Nanobody designs against ribosomal silencing factor RsfS

Target, ribosomal silencing factor RsfS from Bacteroidota: MNDKTRTLTDAIVRAMQDKKAARIVSLDLGSLDGSICDTFVICNADSTTQVAAIAAGVEEGTVKELGEKPWRVQGLDNALWVAMDYGDVMVHVFQTEMRDFYRLEELWADAPATEYTSEY

Starting nanobody, numbered sequentially along its chain: EVQLVESGGGVVQPGGSLRLSCAASGFSISDHVVYWYRQAAGIERELIASILLLDLTLYVDSVKGRFTISRDNSENTMYLQMNSLRAEDTGLYYCAAAELFVEEPPTYWGQGTLVTVSS

Predicted complex (target, then binder):
Amino acid sequence: MNDKTRTLTDAIVRAMQDKKAARIVSLDLGSLDGSICDTFVICNADSTTQVAAIAAGVEEGTVKELGEKPWRVQGLDNALWVAMDYGDVMVHVFQTEMRDFYRLEELWADAPATEYTSEY
Amino acid sequence: EVQLVESGGGVVQPGGSLRLSCAASGFSISDHVVYWYRQAAGIERELIASILLLDLTLYVDSVKGRFTISRDNSENTMYLQMNSLRAEDTGLYYCAAAELFVEEPPTYWGQGTLVTVSS
């Protein structure tokens, strides 16, 4: 993980922690051949209101700390699963039940993972 | 009526290539997470590739670099390009789709297409 990706990931994680996201994990996909994205940062929350608040907080935090905006965002309308593409880093904010449903963790089970402390 | 229909399976020698197709009807694949699974004899069905939000593609380690998942939304069809095939790739290949942005999303399955890799 290069310094730029680490700096962006750290800002995203801080914003997730500030919004009390659950189960915050980063996955190092850059260790895998053929990846177009170096890192996933994933979390969840029990309500769609909180999912939307986390997604907004991530964008606000990366703008404030780094001047960086995601260039694509999908899923904000109902906030069951919000994806935010920063290029080298992809953010996933799930409503809790949706995180388990789409089976994404099975596809990345081999990627090195870092777990972060969540606030309540 | 919702359907997924796979095609393109067949017999191929080791090192060969196949392209599987999965045509969807009754729904738009652009509104779904799309998957390819495979099932070898005597083994549980395994997830091997997916297209997620923002067209992100993910693969299990055993197929990375050899298989490519793609879709053509205008044809409502997803594909699996399989290169450098090995004997252990033999099995039934299923496409699946799970609806996005709904609570309790339904998942739809195809009936499978057989791929046999043998001399």
């Amino acid at each position: 993980m290069n310094d730029k990706t680490r700096t962006l990931t750290d800002a995203i994680v801080r914003a997730m922690q500030d919004k009390k996201a659950a189960r915050i994990v980063s996955l190092d996909l850059g260790s895998l051949d053929g990846s177009i994205c170096d890192t996933f940062v994933i979390c969840n929350a029990d309500s769609t209101t909180q999912v939307a608040a986390i997604a907004a907080g991530v964008e606000e935090g990366t703008v404030k700390e780094l001047g960086e905006k995601p260039w694509r965002v999908q899923g904000l309308d109902n906030a069951l699963w919000v994806a935010m593409d920063y290029g080298d880093v992809m953010v996933h904010v799930f409503q809790t039940e949706m995180r388990d449903f789409y089976r994404l963790e099975e596809l990345w089970a081999d990627a090195p993972a870092t777990e972060y402390t969540s606030e309540y | 009526e919702v359907q997924l229909v796979e095609s393109g399976g067949g017999v191929v020698q080791p090192g060969g290539s196949l392209r599987l197709s999965c045509a969807a009807s009754g729904f738009s694949i652009s509104d779904h997470v799309v998957y390819w699974y495979r099932q070898a004899a005597g083994i549980e069905r395994e997830l091997i590739a997916s297209i997620l939000l923002l067209d992100l593609t993910l693969y299990v380690d055993s197929v990375k670099g050899r298989f490519t998942i793609s879709r053509d939304n205008s044809e409502n069809t997803m594909y699996l390009q399989m290169n450098s095939l090995r004997a252990e790739d033999t099995g039934l290949y299923y496409c699946a789709a799970a609806e996005l942005f709904v609570e309790e999303p339904p998942t739809y399955w195809g009936q499978g297409t057989l791929v046999t890799v043998s001399s």

Every structure and binding outcome here is a prediction from a modeled interface, with nothing measured.

1. What happens when the starting nanobody takes L58V, V102I and P106E together? Predicted binding is greatly improved, and this becomes the working design. In CDR2, the shorter valine keeps leucine's contact with target L107 but gives up target F40. In CDR3, I102 only grazes the target, as valine did, and E106 makes a faint new contact with target F101. These small shifts do not explain so large a gain, and no single edit can take the credit.

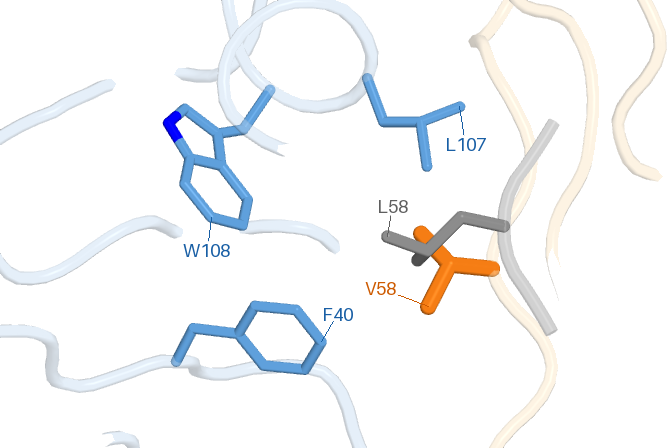
L58V beside target F40, L107 and W108, with the old side chain in gray, the new one in orange and target residues in blue. Throughout, dashed lines are the polar contacts of just the one model drawn; some don't hold up in repeat predictions, and the text doesn't count them.

2. How does the working design respond to the larger aromatics of Y59W and L100F? Its predicted binding is reduced, so neither edit stays. In CDR2, W59 trades a light touch on target L107 for a backbone hydrogen bond to target W108. In CDR3, leucine 100 lies against target W81 and Y102, whereas phenylalanine keeps only W81, although binder P105 gains contact with Y102. The rigid ring may fit less well, but either edit could be responsible.

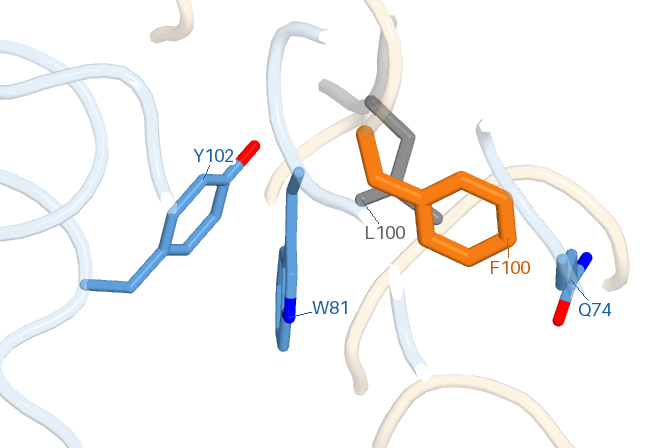
L100F with target Q74, W81 and Y102.

3. What do L53T and V58I, both in CDR2, do? They greatly reduce predicted binding and are dropped. Binder L53 rests against target Q74, W81 and A83, while the shorter, more polar threonine reaches only W81. Isoleucine 58 keeps target L107 and adds W108, so the lost packing at 53 seems the likelier cause.

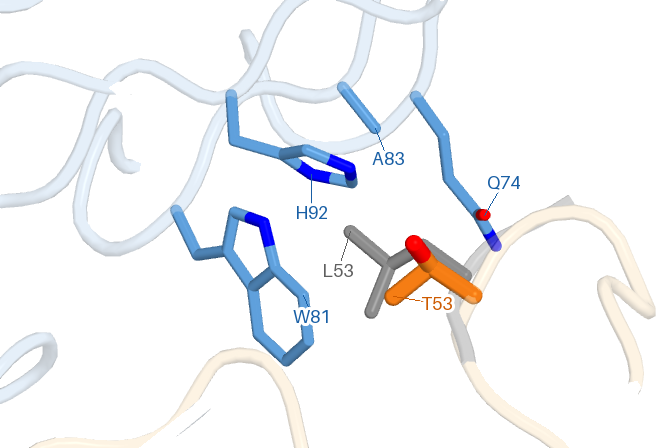
L53T among target Q74, W81, A83 and H92.

4. What comes of three polar edits, Y35N, L56K and L100R? Predicted binding is essentially unchanged, and the working design stays as it is. N35 in CDR1 loses tyrosine's slight contact with target Y102. R100 only skims target Q74 and Y102 where leucine sat against W81 and Y102, and binder V33 also loses Y102. In CDR2, however, K56 extends leucine's contact with target F40 to C37 and M90. Gains and losses may cancel.

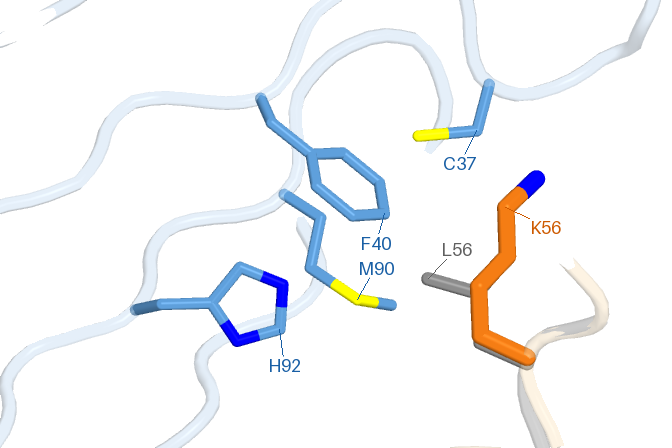
L56K near target C37, F40, M90 and H92.

5. How does a design with Y35V and L54P fare? Predicted binding is greatly reduced, and both edits are discarded. The nanobody cannot be placed reliably on the target, so only the old contacts offer clues. Binder Y35 merely brushes target Y102, but L54 in CDR2 hydrogen-bonds through its backbone to target R72 and Q74 and nestles against both, along with A83, D85 and M90. Proline lacks a backbone NH and restricts the chain's shape, which could disrupt this arrangement.

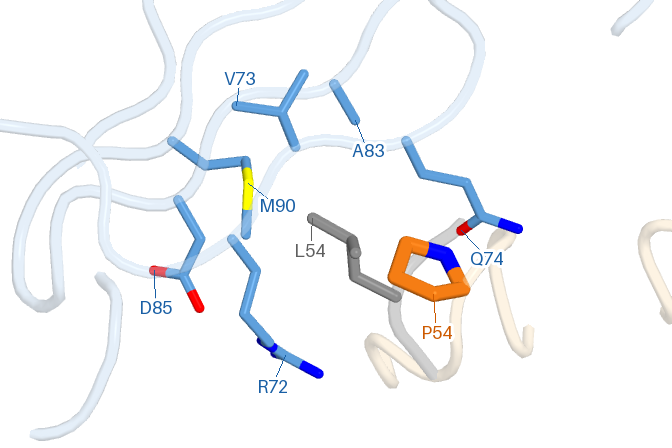
L54P laid onto the earlier design's pose, with target R72, Q74, A83, D85 and M90.

6. What if the edits are Y35W, L54D and A98V? This design has greatly reduced predicted binding and is set aside. Its placement is too uncertain for new contacts to be read. Aspartate 54 would replace a well-packed leucine with a negative charge near target D85, a plausible penalty. Valine might also crowd target F101 and Y102, which binder A98 in CDR3 touches, and the part played by the bulky W35 is unknown.

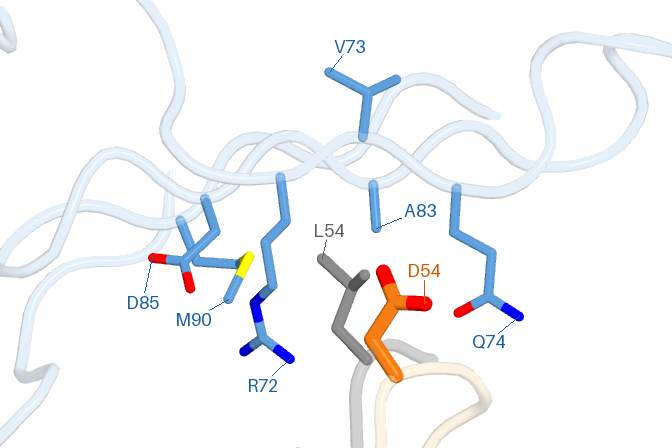
L54D overlaid on the earlier design's pose, near target R72, Q74, A83, D85 and M90.

7. Where do F101S and P105I in CDR3 lead? They lead to greatly reduced predicted binding, and neither is kept. In the working design, binder F101 lies along target Q74, G75 and N78, with a backbone hydrogen bond to N78, while binder P105 meets target M98 and F101. The edited design yields no trustworthy complex. Losing both an aromatic ring and proline's stiffness may unsettle the loop.

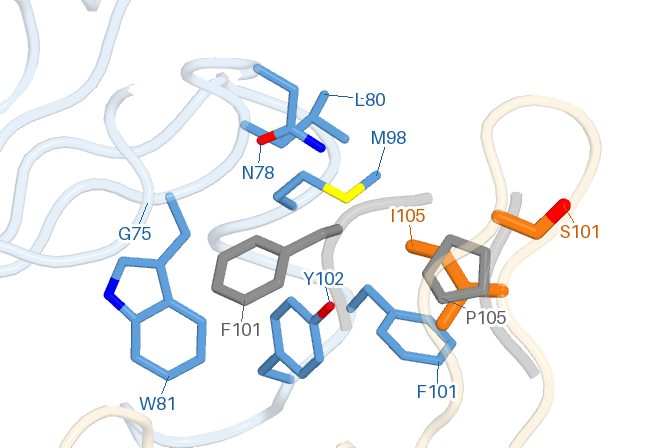
F101S and P105I laid onto the earlier design's pose, with target G75, N78, M98, F101 and Y102.

8. Does it matter if V58L restores the starting leucine while E106R reverses a charge? Predicted binding is about unchanged, so the working design keeps V58 and E106. Leucine reaches target F40 and W108 as well as L107, and arginine grazes target F101 just as glutamate does. Unless the edits offset each other, both positions appear tolerant.

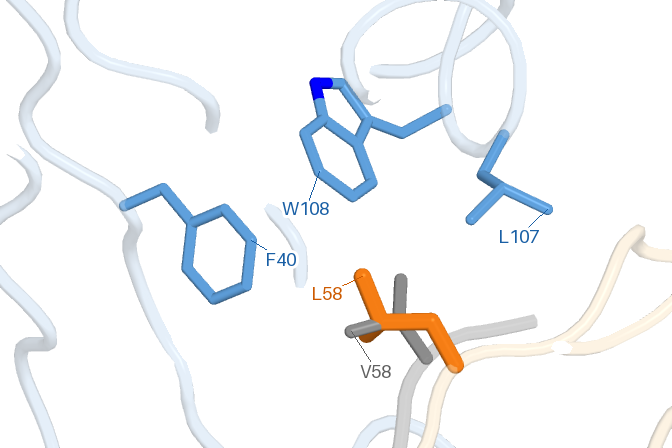
V58L next to target F40, L107 and W108.

9. What is the effect of E99D, I102S and E106Q, all in CDR3? Predicted binding is reduced, and the edits are left behind. D99 retains the backbone hydrogen bond to target Y102, and Q106 still brushes target F101. S102 keeps faint contacts with target L80 and M98, losing only a marginal one with N78. The contacts change too little to explain the decline.

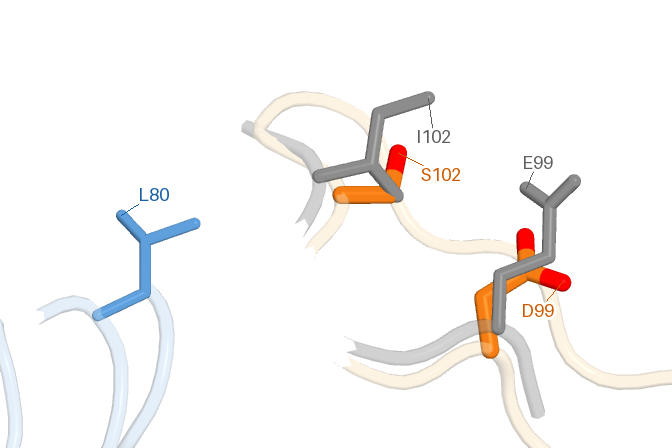
I102S and E99D, shown with target L80.

10. How do S50M and A98N affect the design? Together they reduce predicted binding, so neither carries forward. In CDR2, methionine settles against target L107 and W108, where serine hardly reached L107. N98 keeps alanine's contact with target F101 and exchanges packing against Y102 for a hydrogen bond, while binder L100 loses its own packing there. The larger, polar asparagine may disturb the fit around that ring.

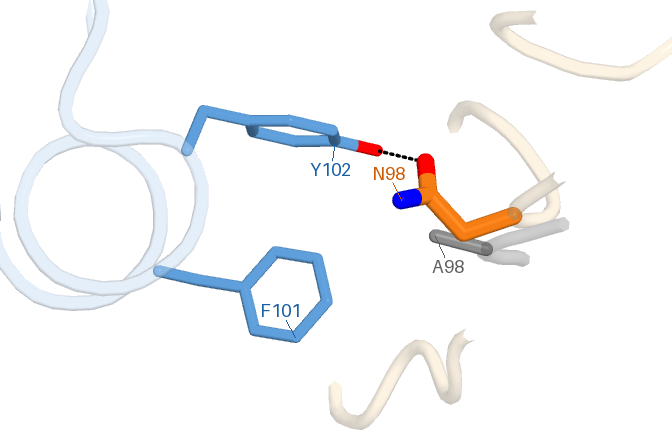
A98N beside target F101 and Y102.

11. What follows from L53W paired with T107M? Predicted binding is greatly reduced, and the pair is rejected. Tryptophan keeps leucine's partners, target Q74, W81 and A83, and adds a hydrogen bond to Q74. Yet binder L54 loses its backbone bond to Q74 and its contact with A83, and binder F101 comes away from Q74. Position 107 in CDR3 only skims target F101 either way, which suggests that the big ring at 53 displaces its neighbors.

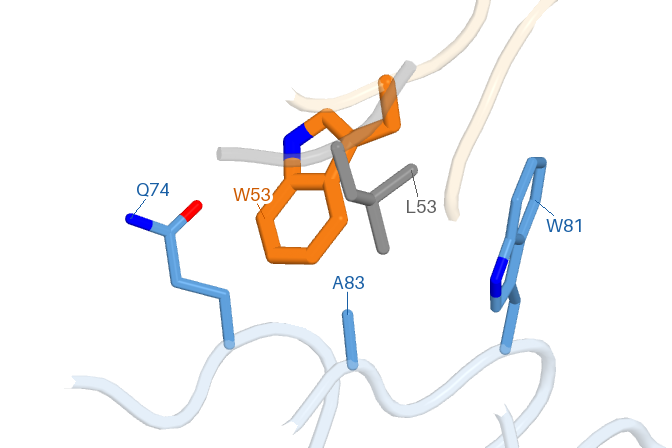
L53W against target Q74, W81 and A83.

12. What about two conservative edits, L52I and I102V? Predicted binding is improved, and both enter the working design. In CDR2, I52 keeps leucine's contacts with target F40 and L104 and adds W81, although binder L54 loses target M90. V102, the starting residue, touches target N78, L80 and M98 as lightly as isoleucine did. The different branching at 52 may suit this hydrophobic patch, but the two edits are not tested apart.

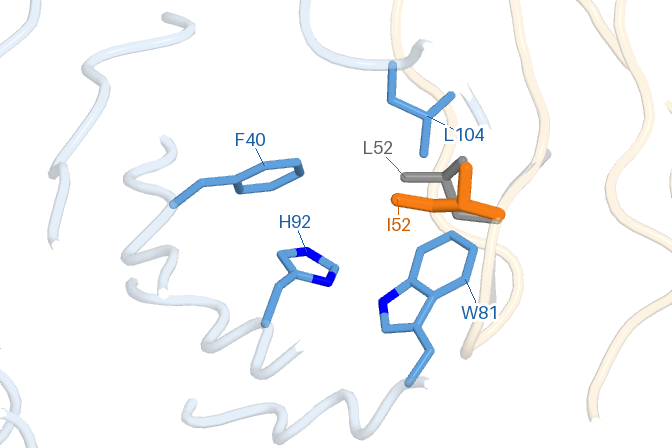
L52I among target F40, W81, H92 and L104.

13. How does this working design take L53F and E106K? Its predicted binding is greatly reduced, and it keeps neither. Phenylalanine 53 holds target W81 and A83 but loses Q74, as does binder F101, while binder L54 regains target M90. K106, like glutamate, scarcely meets target F101. Since design 8 tolerates a positive charge at 106, the ring at 53 is the stronger suspect.

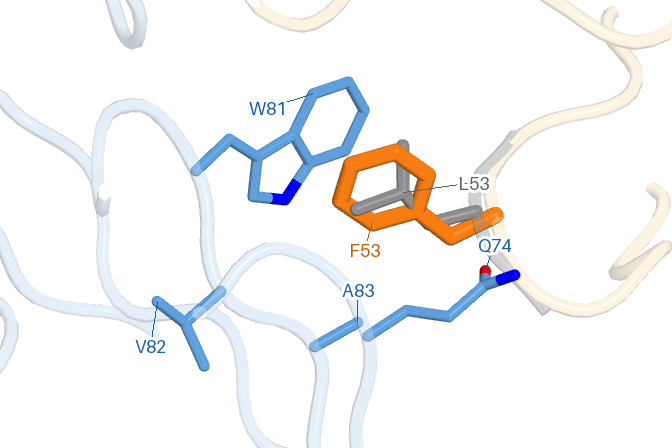
L53F with target Q74, W81, V82 and A83.

14. What happens with Y35L and L56T? The pair improves predicted binding and joins the working design. Y35, which at this stage hydrogen-bonds to the backbone of target Y102, gives way to a leucine that just brushes target L104. T56 keeps target M90 and adds F40. Binder L54 also recovers M90, while binder A98 loses target F101. A better CDR2 fit may outweigh the lost bond, though either edit could supply the gain.

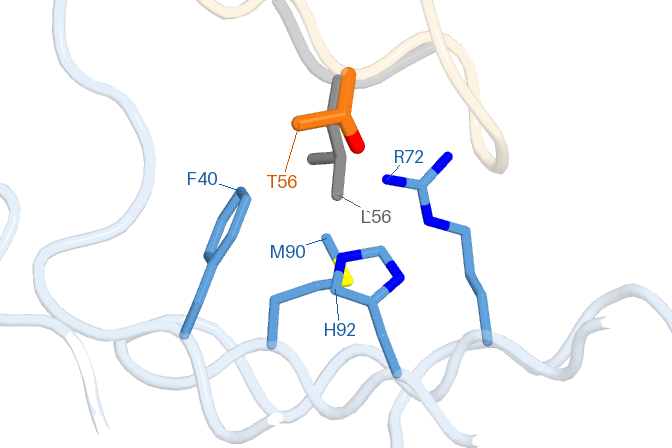
L56T near target F40, R72, M90 and H92.

15. What results when L54F adds a ring and F101G removes one? Predicted binding is reduced, leaving the working design as it is. F54 keeps leucine's packing partners and adds target V73, but loses the backbone hydrogen bond to target R72. G101 retains its backbone bond to target N78 while giving up Q74 and G75. Elsewhere, target F40 shifts from binder V58 to I52, and binder A98 regains target F101. Either the lost bond or the missing ring could account for the result.

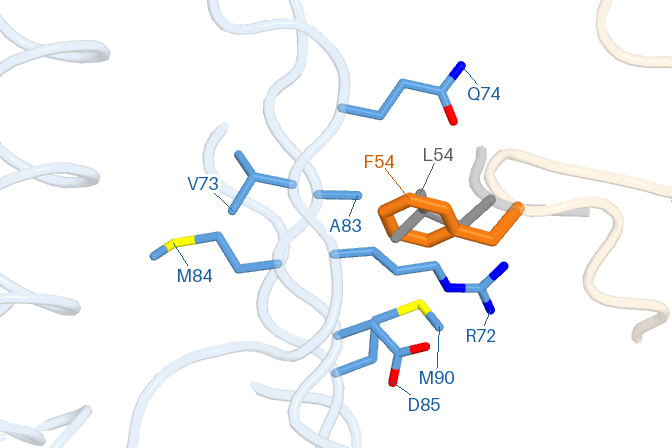
L54F alongside target R72, V73, Q74, A83, D85 and M90.

16. How do V102I and P105L play out? Predicted binding is greatly reduced, and both are dropped. L105 meets target M98 and F101 just as proline does, and position 102 stays peripheral. However, binder L100 loses target Y102 and binder E103 loses target L80. Because earlier working designs carry I102, the likelier explanation is that proline holds CDR3 in shape, which would also fit design 7.

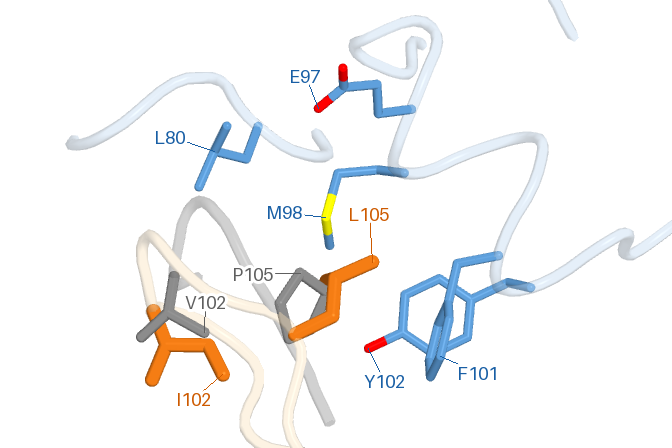
P105L and V102I with target L80, E97, M98, F101 and Y102.

17. What do E99D, F101Y and T107P do together? They greatly reduce predicted binding and are not adopted. D99 loses the backbone hydrogen bond to target Y102, and binder V33 loses contact with that residue too. Y101 leans on target N78, without phenylalanine's backbone bond to it or its contacts with Q74 and G75. P107 presses closer to target F101 than threonine does. CDR3 may have shifted, but the cause cannot be pinned on one edit.

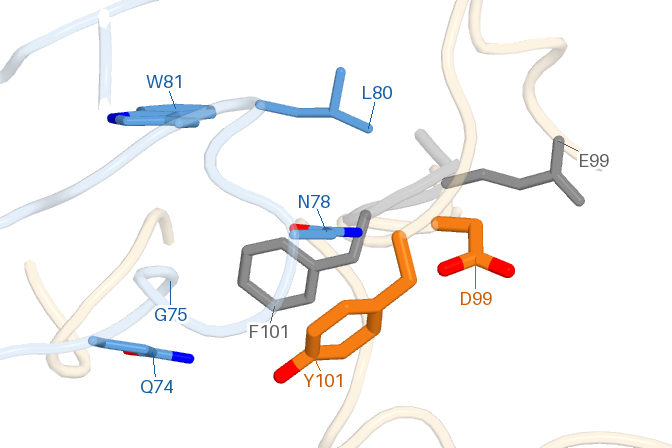
F101Y and E99D near target Q74, G75, N78, L80 and W81.

The best overall is design 14, which differs from the start by Y35L, L52I, L56T, L58V and P106E. Its modeled interface is confident, and its predicted binding is greatly improved over the start.

Final sequence: EVQLVESGGGVVQPGGSLRLSCAASGFSISDHVVLWYRQAAGIERELIASIILLDTTVYVDSVKGRFTISRDNSENTMYLQMNSLRAEDTGLYYCAAAELFVEEPETYWGQGTLVTVSS

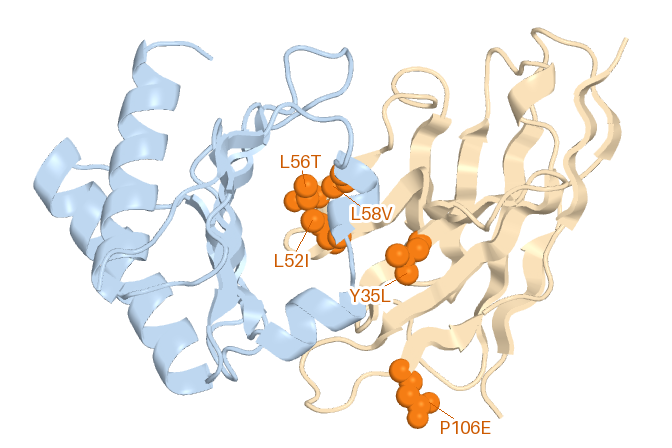
The whole final complex, with the target in pale blue, the binder in pale orange and side chains that differ from the start as orange spheres.

Against RsfS, the predictions favor an interface carried by CDR2 and CDR3. In CDR2, they favor medium-sized aliphatic side chains: I52 against target W81 and L104, L53 against target Q74, W81 and A83, and L54 with its backbone bonded to target R72 and Q74. Binder positions 56 and 58 appear more flexible in what they accept, with threonine and valine covering target F40, M90, L107 and W108 in the best design.

In CDR3, the predictions favor a small A98 and the E99 backbone at target Y102, phenylalanine 101 along target Q74 and G75, and proline 105 against target M98 and F101. Binder L100 joins V33 of CDR1 on target W81 and Y102, though one design tolerates arginine at 100. Binder positions 102 and 106 make little contact.

The predictions disfavor designs with threonine or an aromatic at binder position 53, with proline, aspartate or phenylalanine at 54, or with the replacements tried for A98, E99, F101 and P105. Since every edit comes with others, these preferences are inferences. Across the series, a new contact is a poor guide to predicted binding unless the neighboring packing and backbone hydrogen bonds are weighed with it.